User: What is the target, and where does the binder sit?

Reply: The target is LptC, a bacterial lipopolysaccharide export protein. The site combines strands and loops around a hydrophobic stretch with nearby helices. Every structure and outcome here is computed, not measured.

User: The target sequence is MYWYKAVRKTILNTSVLLLLGSGYACNKPEIKETGAELKYFDIKGYFNQEATRLVKLDPEVTKSVSHNGTSESKKVHVKSWQQELNLFAESDINKPAWRNSYTIKNDADSTVYTAKDPELKTRQIVIKKQGDKITAVTIVNNTHNFLYNTSERLVYLPGQYYSIDKKQQVKVMGANDYRVKGDF

The starting minibinder, 90 residues long, is SLKNYKKMSPEQKEIFRAIVKQIREEYGEEAKEKFLELFETVEPKNFRLFLGAAILFLANNEGKEHSAEEVMRQIEENFRKLLEADAAAQ

A model of the two together, with the target as the first chain:
Amino acid sequence: MYWYKAVRKTILNTSVLLLLGSGYACNKPEIKETGAELKYFDIKGYFNQEATRLVKLDPEVTKSVSHNGTSESKKVHVKSWQQELNLFAESDINKPAWRNSYTIKNDADSTVYTAKDPELKTRQIVIKKQGDKITAVTIVNNTHNFLYNTSERLVYLPGQYYSIDKKQQVKVMGANDYRVKGDF
Amino acid sequence: SLKNYKKMSPEQKEIFRAIVKQIREEYGEEAKEKFLELFETVEPKNFRLFLGAAILFLANNEGKEHSAEEVMRQIEENFRKLLEADAAAQ
């Protein structure tokens, strides 16, 4: 357990770990320039920036939640935009193992990434643009394992809304459907 | 070593082991230990709903960072809701 981890991590971090660009990423970009080093659009960087912007903006959001047919909608101030948009940020496909795993289709107003392998969690990312401005991001994720199967559709329109639609089959429980929409 | 583990069916044990493995992998040893402690408080008649509550947490929190305390809080909340729904269906 920790042997495999220690060997891998410390293969070449024999000096003080905090001094090397290990992701003390104190969550700072001082280690590398985002975008310039990435094969695919920096989904994680984009949504982290959007979360930071929304923290500062602190908008009142009409948040609608539906769970297995039970719905409610309220005007709220989101407590953590990082957590609210986490599914979007974690759909980043710039993983070393996935470097050659997506087809890329570029047009003047859109970029589409499509997984070549049905086993990959992130199935598709569609990014719509108007000039340099992103106008929509749509992400489709699928997970399959012994405990559950999940199909997710994530939609983000900056300044307009975000939505998360999850359909799940859960061991011992059956279907579990969850939808969140936040209108700005 | 757990009293409640011995009371589970073979199928429930298989599901439980998969849950524990995934909690440890995603949230660490402290979260695993707290989950084991929480499970010991569950009455055998509620094992199915408790296992379901834990799986719902895992399915709904992929890629999210949580403290061990937050993991347990959410599993307990799921469990409470499932118990309430089950009681209402009676």
């Amino acid at each position: 357990m920790y042997w495999y981890k220690a060997v891998r991590k410390t293969i070449l971090n024999t000096s003080v770990l905090l001094l090397l660009g290990s992701g003390y990423a104190c969550n700072k970009p001082e280690i590398k320039e985002t975008g310039a080093e990435l094969k695919y659009f920096d989904i994680k960087g984009y949504f982290n920036q959007e979360a930071t912007r929304l923290v500062k903006l602190d908008p009142e959001v009409t948040k609608s939640v539906s769970h297995n047919g039970t719905s409610e909608s309220k005007k709220v101030h989101v407590k953590s935009w990082q957590q609210e948009l986490n599914l979007f940020a974690e759909s980043d496909i710039n993983k070393p193992a996935w470097r050659n795993s997506y087809t890329i289709k570029n047009d003047a107003d859109s970029t589409v990434y499509t997984a070549k392998d049905p086993e990959l969690k992130t199935r598709q990312i569609v990014i719509k643009k108007q000039g340099d401005k992103i106008t929509a991001v749509t992400i489709v994720n699928n997970t399959h394992n012994f405990l559950y199967n999940t199909s997710e559709r994530l939609v983000y329109l900056p300044g307009q809304y975000y939505s998360i639609d999850k359909k799940q089959q859960v061991k011992v429980m059956g279907a579990n459907d969850y939808r969140v929409k936040g209108d700005f | 070593s757990l009293k409640n583990y011995k009371k589970m069916s073979p199928e429930q044990k298989e599901i439980f082991r998969a849950i524990v493995k995934q909690i440890r992998e995603e949230y660490g040893e402290e979260a695993k230990e707290k989950f084991l402690e929480l499970f010991e408080t569950v009455e055998p008649k509620n094992f199915r709903l408790f296992l379901g509550a834990a799986i719902l947490f895992l399915a709904n929190n992929e890629g999210k960072e949580h403290s061990a305390e937050e993991v347990m809080r959410q599993i307990e909340e799921n469990f409470r809701k499932l118990l309430e729904a089950d009681a209402a269906a009676q």

The first round is Glu26Pro + Asn60Asp + Glu62His in the binder. Asn60 hydrogen-bonds to target Gln168, Glu62 engages target Lys121, Thr143 and Tyr148, and Glu26 has no steady partner. Is binding lost?

Reply: No, a gain is predicted, and this becomes the current lead. Asp60 keeps Gln168 and adds a salt bridge to target Lys166. His62 holds Thr143 and Tyr148 but drops the Lys121 salt bridge, while Pro26 makes no lasting contact. The new charge pair may help, though no replacement is isolated.

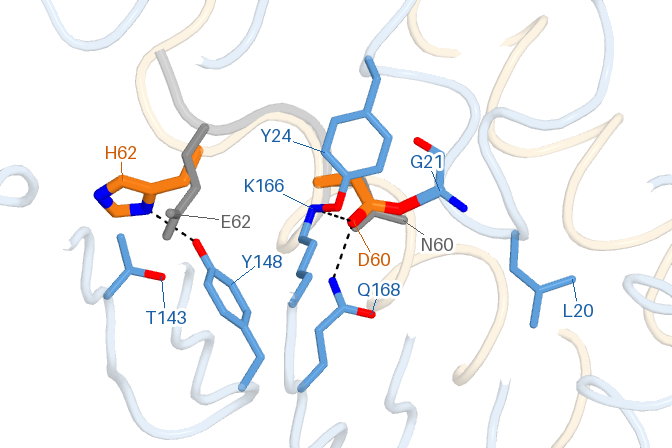
Asn60Asp and Glu62His near target Thr143, Tyr148, Lys166 and Gln168, with old side chains gray, new ones orange and target residues blue. Only one of the repeated predictions is pictured each time, with dashes for its possible hydrogen bonds; the text counts only contacts that most of the models share.

User: Binder Leu49 grazes target Met173, while Gln74 and Ala85 lack steady contacts. Does Leu49Asn + Gln74Lys + Ala85Val make a better binder?

Reply: No, it's predicted to be little different, so the lead stays. Val85 meets target Ala6, and Asn49 and Lys74 engage nothing. These positions seem peripheral.

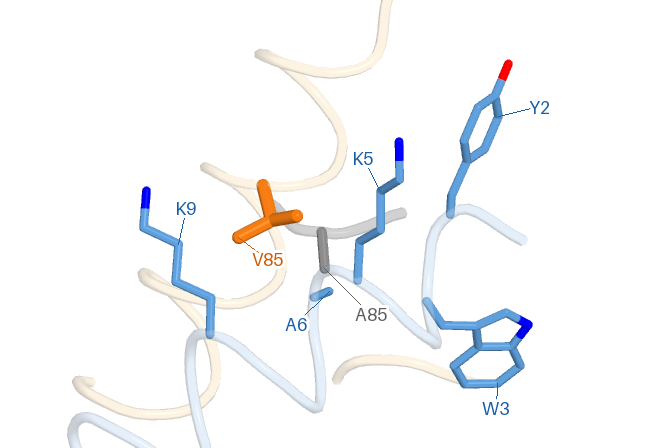
Ala85Val beside target Trp3 and Ala6.

User: Does Leu51Phe + His62Ser + Ala85Tyr undermine the current lead? Leu51 brushes target Val172, His62 holds target Thr143 and Tyr148, and Ala85 is free.

Reply: No, it keeps pace in the predictions. Ser62 trades those contacts for a backbone hydrogen bond with target Lys121, Phe51 still only brushes Val172, and Tyr85 finds no partner. Histidine appears dispensable at 62.

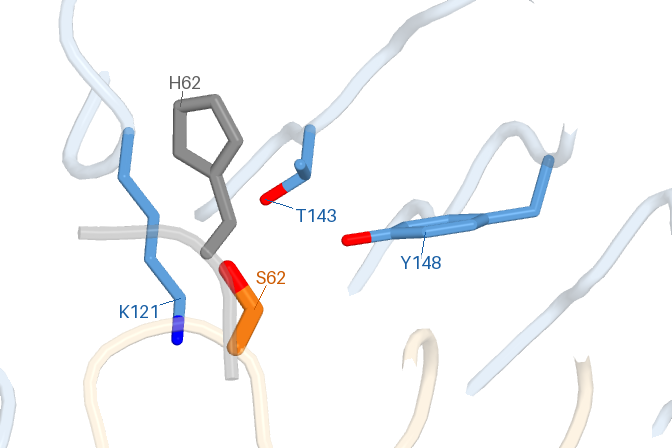
His62Ser with target Lys121, Thr143 and Tyr148.

User: Binder Asp86 has no steady contact. How does Asp86Met fare against the current lead?

Reply: About equally, as modelled. Met86 rests against target Trp3, but this hydrophobic contact apparently adds little.

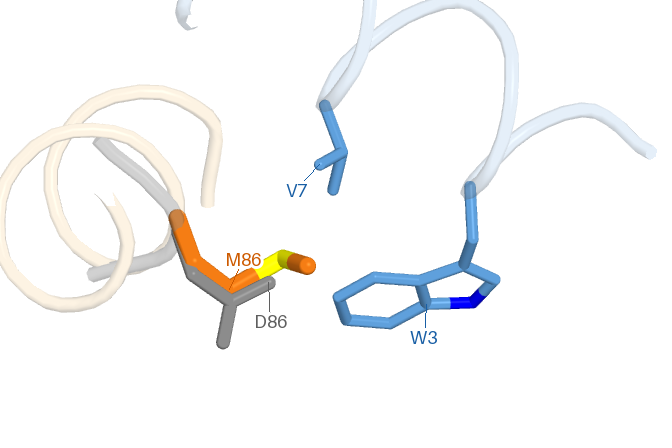
Asp86Met near target Trp3 and Val7.

User: Binder Glu14 lies against target Phe146, Leu58 touches target Tyr148 and bonds to it through the backbone, and Lys81 is free. Tell me if Glu14His + Leu58Pro + Lys81Thr compromises binding.

Reply: Yes, predicted binding is severely compromised. His14 and Pro58 keep those contacts and Thr81 stays free, but binder Arg48 loses its hydrogen bond to target Val172. Proline, unable to donate a backbone hydrogen bond, may strain its helix, although it isn't tested alone.

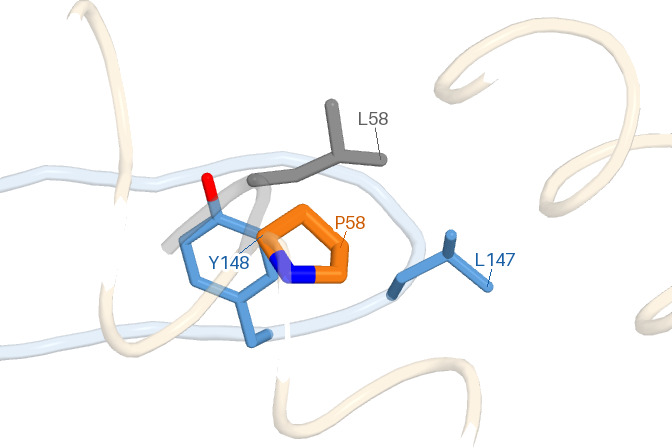
Leu58Pro beside target Leu147 and Tyr148.

User: Is binding worse or better with Gln22Met + His62Glu + His66Phe? Gln22 leans on target Leu147, His62 holds target Thr143 and Tyr148, and His66 is unpaired.

Reply: Neither; predicted binding is about unchanged. Met22 covers Leu147 and Tyr148, Glu62 restores the salt bridge to target Lys121, and Phe66 stays unpaired. Position 62 seems to accept several polar side chains.

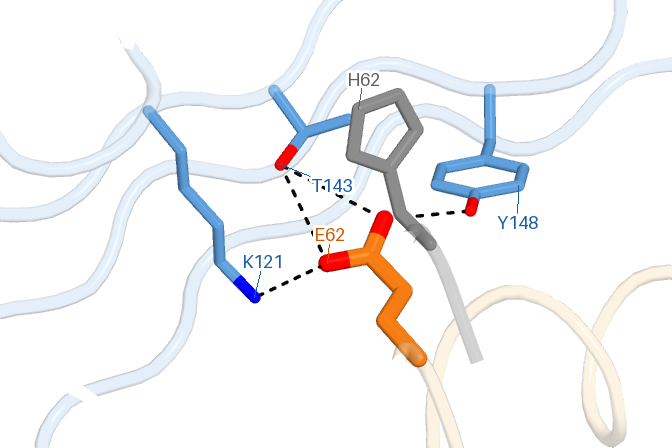
His62Glu with target Lys121, Thr143 and Tyr148.

User: Binder Glu14 touches target Phe146, Gln22 touches target Leu147, and Ala85 is free. Is binding lost with Glu14Lys + Gln22Phe + Ala85Glu?

Reply: No, it's predicted to be preserved. Lys14 still meets Phe146, suggesting that the side chain's carbon stem matters more than its charge. Phe22 reaches Leu147 and target Asn145, while Glu85 stays free.

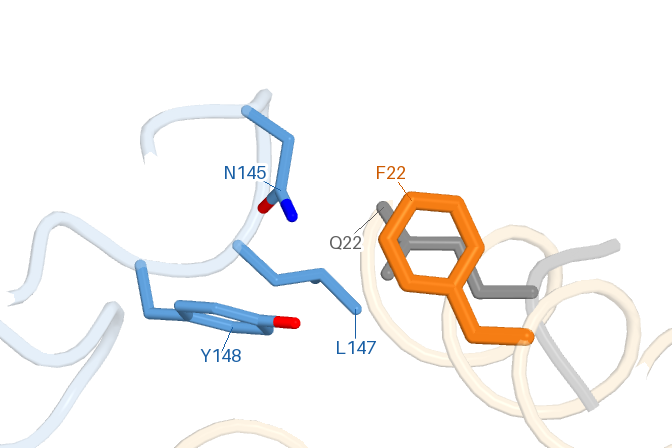
Gln22Phe near target Asn145, Leu147 and Tyr148.

User: Does Asp60Val + Asn61Lys + Lys81Ala improve the binder? Of these, only Asp60 has steady partners, target Lys166 and Gln168.

Reply: No, the predictions make it a worse one. Val60 loses both partners, Lys61 sits near the likewise positive target Lys121, and Ala81 touches nothing. Binder His62 also releases target Thr143 and Tyr148. Lost polar bonds and repulsion could both contribute.

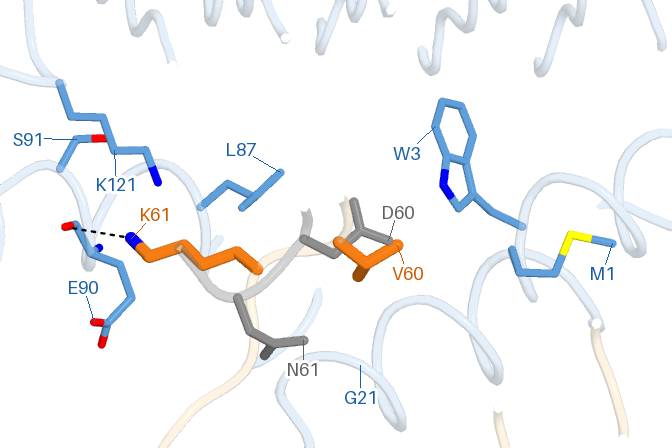
Asp60Val and Asn61Lys near target Trp3, Glu90 and Lys121.

User: Binder Arg48 hydrogen-bonds to the backbone of target Val172. Does Arg48Leu undermine the current lead?

Reply: No, it's expected to keep pace. Leu48 nestles against Val172 and target Trp3, so nonpolar contact may make up for the missing bond.

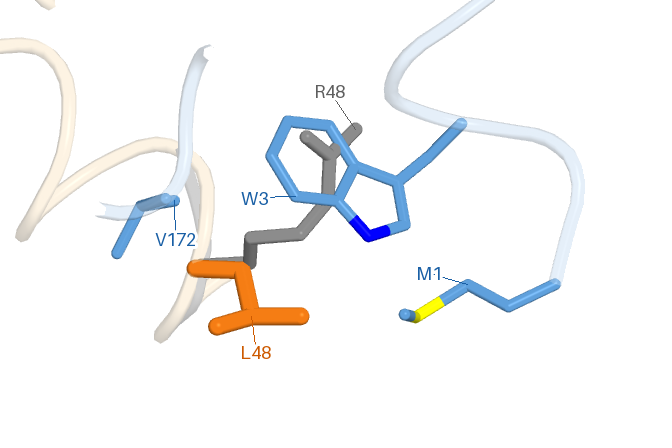
Arg48Leu with target Trp3 and Val172.

User: Binder Ile19 rests on target Leu147, while Asn61 and Asn78 are unpaired. How does Ile19Tyr + Asn61Gln + Asn78Phe fare?

Reply: Far worse, by prediction. Tyr19 keeps Leu147, Gln61 stays unpaired, and Phe78 reaches target Leu18 and Leu19. However, binder Ile15 leaves target Phe146, and binder Leu82 leaves target Met173. The added rings may push the binder out of position.

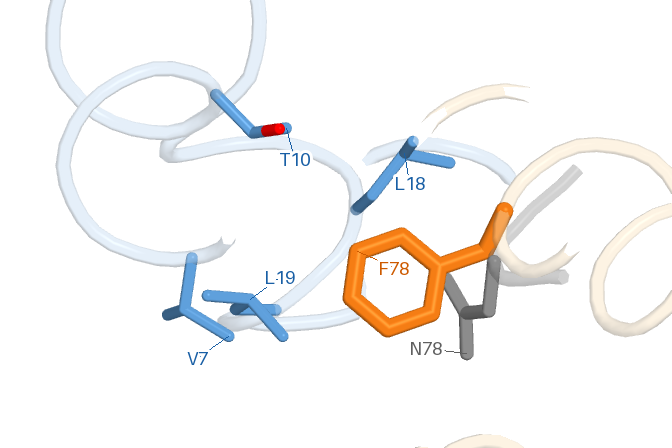
Asn78Phe near target Val7, Leu18 and Leu19.

User: Tell me if Ile19Leu + Leu56Gln + Ala59Trp compromises binding. The old residues touch target Leu147, Val170 and Tyr148, respectively.

Reply: Yes, the predicted loss is large. Leu19 keeps Leu147 and Trp59 meets Tyr148 and target Gln168, but Gln56 loses Val170, and binder Asp60 and His62 shed their hydrogen bonds. A polar group on a hydrophobic patch, or a rigid ring crowding its neighbors, could explain this.

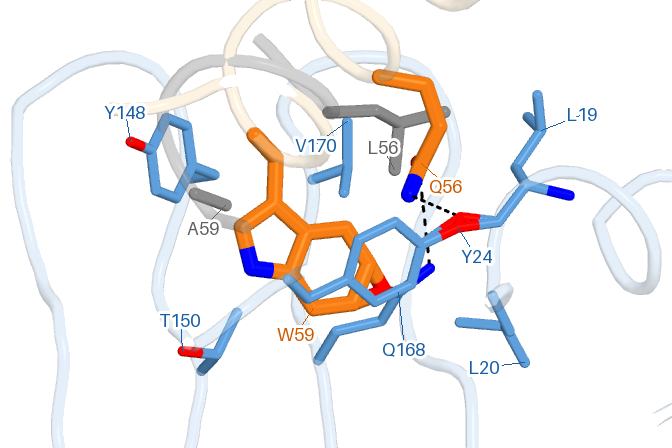
Ala59Trp and Leu56Gln with target Tyr148, Gln168 and Val170.

User: Binder Arg48 bonds to target Val172, Leu82 touches target Met173, and Asp86 is free. Is binding worse or better with Arg48Lys + Leu82Val + Asp86Tyr?

Reply: Neither; it's computed to be much the same. Lys48 lies against Val172, Val82 only skims target Val7, and Tyr86 meets target Trp3. Small gains and losses may cancel.

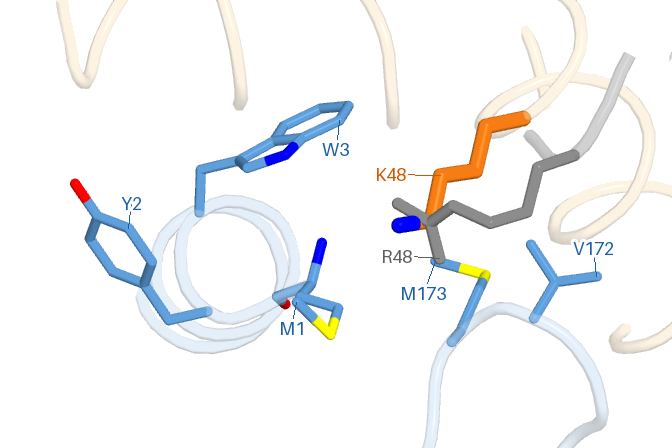
Arg48Lys near target Trp3, Val172 and Met173.

User: Is binding lost with Leu58Trp + Asp60Tyr + Ala85Trp? Leu58 engages target Tyr148, Asp60 pairs with target Lys166 and Gln168, and Ala85 is free.

Reply: Yes, predicted binding declines sharply. No reliable bound arrangement emerges, so the new contacts can't be read. The combined aromatic bulk may be too much.

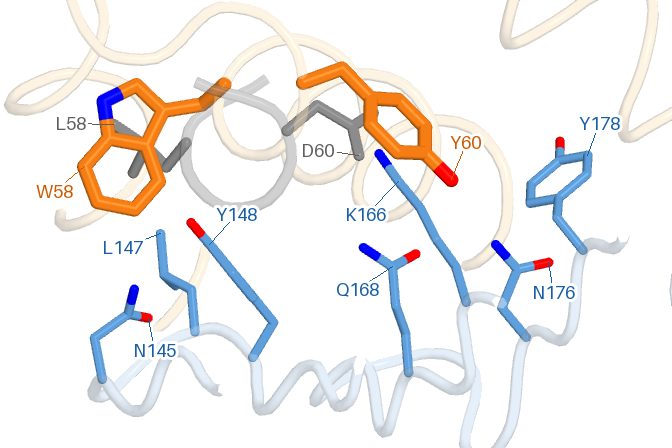
Asp60Tyr and Leu58Trp near target Tyr148, Lys166 and Gln168.

User: Binder Ala59 touches target Tyr148. Does Ala59Met make a better binder?

Reply: Yes, it does in the predictions, and it becomes the current lead, keeping the first round's replacements. Met59 reaches target Trp3, Tyr148, Thr150, Gln168 and Val170. Its flexible chain probably fills space that alanine leaves empty, adapting where tryptophan may not. The gain comes even though binder Asp60 loses its salt bridge as the pose shifts.

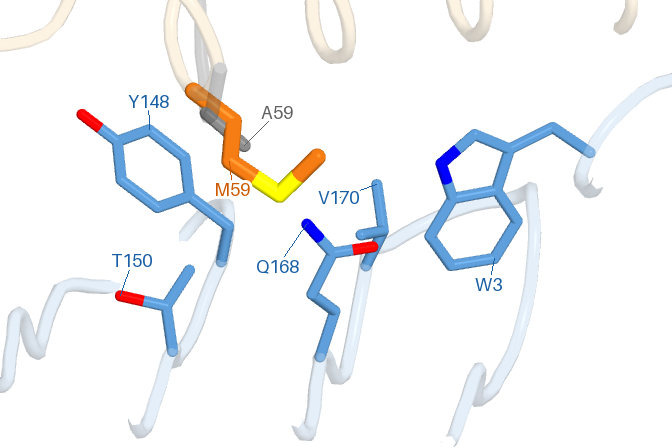
Ala59Met among target Trp3, Tyr148, Thr150, Gln168 and Val170.

User: Binder Ile19 rests on target Leu147, Leu51 grazes target Val172, and Asp60 now just brushes target Ser22. Does Ile19Leu + Leu51Gly + Asp60Phe undermine the current lead?

Reply: Yes, it's predicted to. Leu19 and Gly51 keep similar contacts, and Phe60 adds target Met1 and Trp3, so the contacts don't explain the decline. Glycine might loosen its helix.

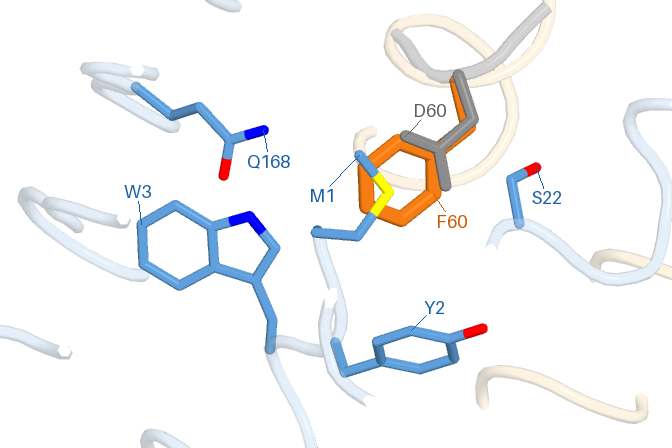
Asp60Phe near target Met1, Trp3 and Ser22.

User: Binder Gln22 now hydrogen-bonds to target Asn145 and leans on target Leu147. How does Gln22Val fare?

Reply: Worse, as modelled. Val22 loses the bond and scarcely reaches Leu147. Since methionine and phenylalanine are tolerated in combinations on the earlier lead, reach may matter more than polarity.

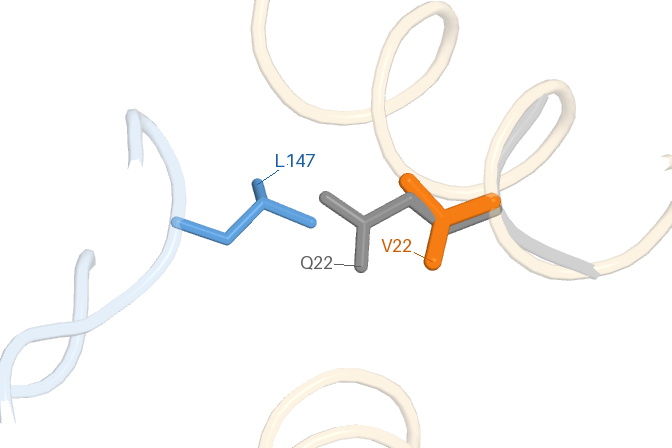
Gln22Val beside target Leu147.

User: Binder Asp86 now forms a salt bridge with target Arg8. Tell me if Asp86Trp compromises binding.

Reply: No, predicted binding is intact, and the lead stays. Trp86 trades the bridge for contact with target Trp3, while binder Leu82 slips off target Met173. The exchange seems roughly even.

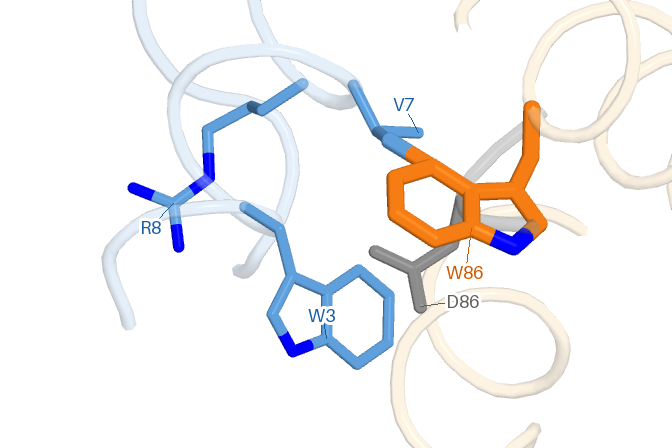
Asp86Trp near target Trp3, Val7 and Arg8.

User: Binder Ile19 sits against target Leu147. Is binding worse or better with Ile19Trp?

Reply: Worse, in the predictions. Trp19 keeps Leu147, but binder Gln22 loses it, binder Leu56 leaves target Met173, and binder Leu58 loses its backbone bond to target Tyr148. The large ring probably disturbs the surrounding fit.

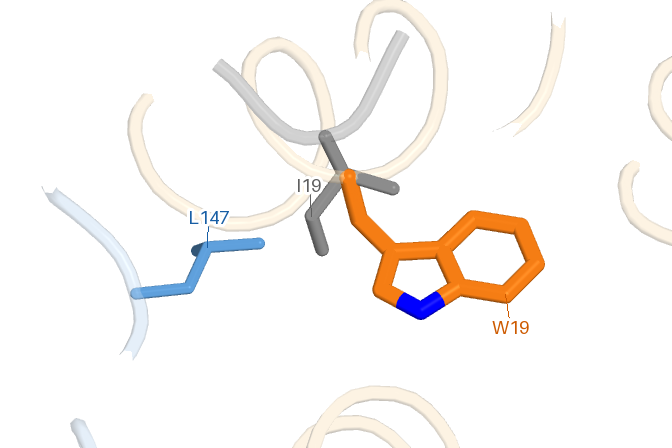
Ile19Trp beside target Leu147.

User: Which design is best overall?

Reply: The one carrying Glu26Pro + Asn60Asp + Glu62His + Ala59Met, predicted to bind far better than the start, with a confidently modelled interface. Its sequence is SLKNYKKMSPEQKEIFRAIVKQIREPYGEEAKEKFLELFETVEPKNFRLFLGAAILFLMDNHGKEHSAEEVMRQIEENFRKLLEADAAAQ

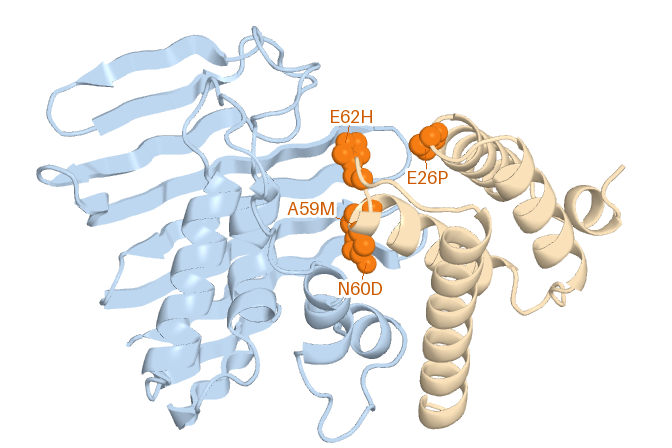
The whole final complex, with the target pale blue, the binder pale orange and side chains that differ from the start as orange spheres.

User: What does this target want from a binder?

Reply: The predictions favor hydrophobic side chains that fit without crowding. Binder Ile15, Ala18 and Ile19 cover target Phe146 and Leu147, while binder Ile55 and Leu56 cover the stretch from target Val170 to Met173. The clearest single gain is flexible methionine at binder position 59, reaching between target Trp3 and Tyr148.

Around this core, they favor a side chain with reach at binder position 22, aspartate at 60 and a polar residue at 62, though the last two are never varied alone. Positions 48, 85 and 86 are permissive, and extra contacts there bring no predicted gain.

They disfavor tryptophan at 19 and valine at 22. On weaker evidence, from combined replacements, avoid proline or glycine in the helix spanning 48 to 61, a polar residue at 56, positive charge near target Lys121, and large rings at 58 to 60.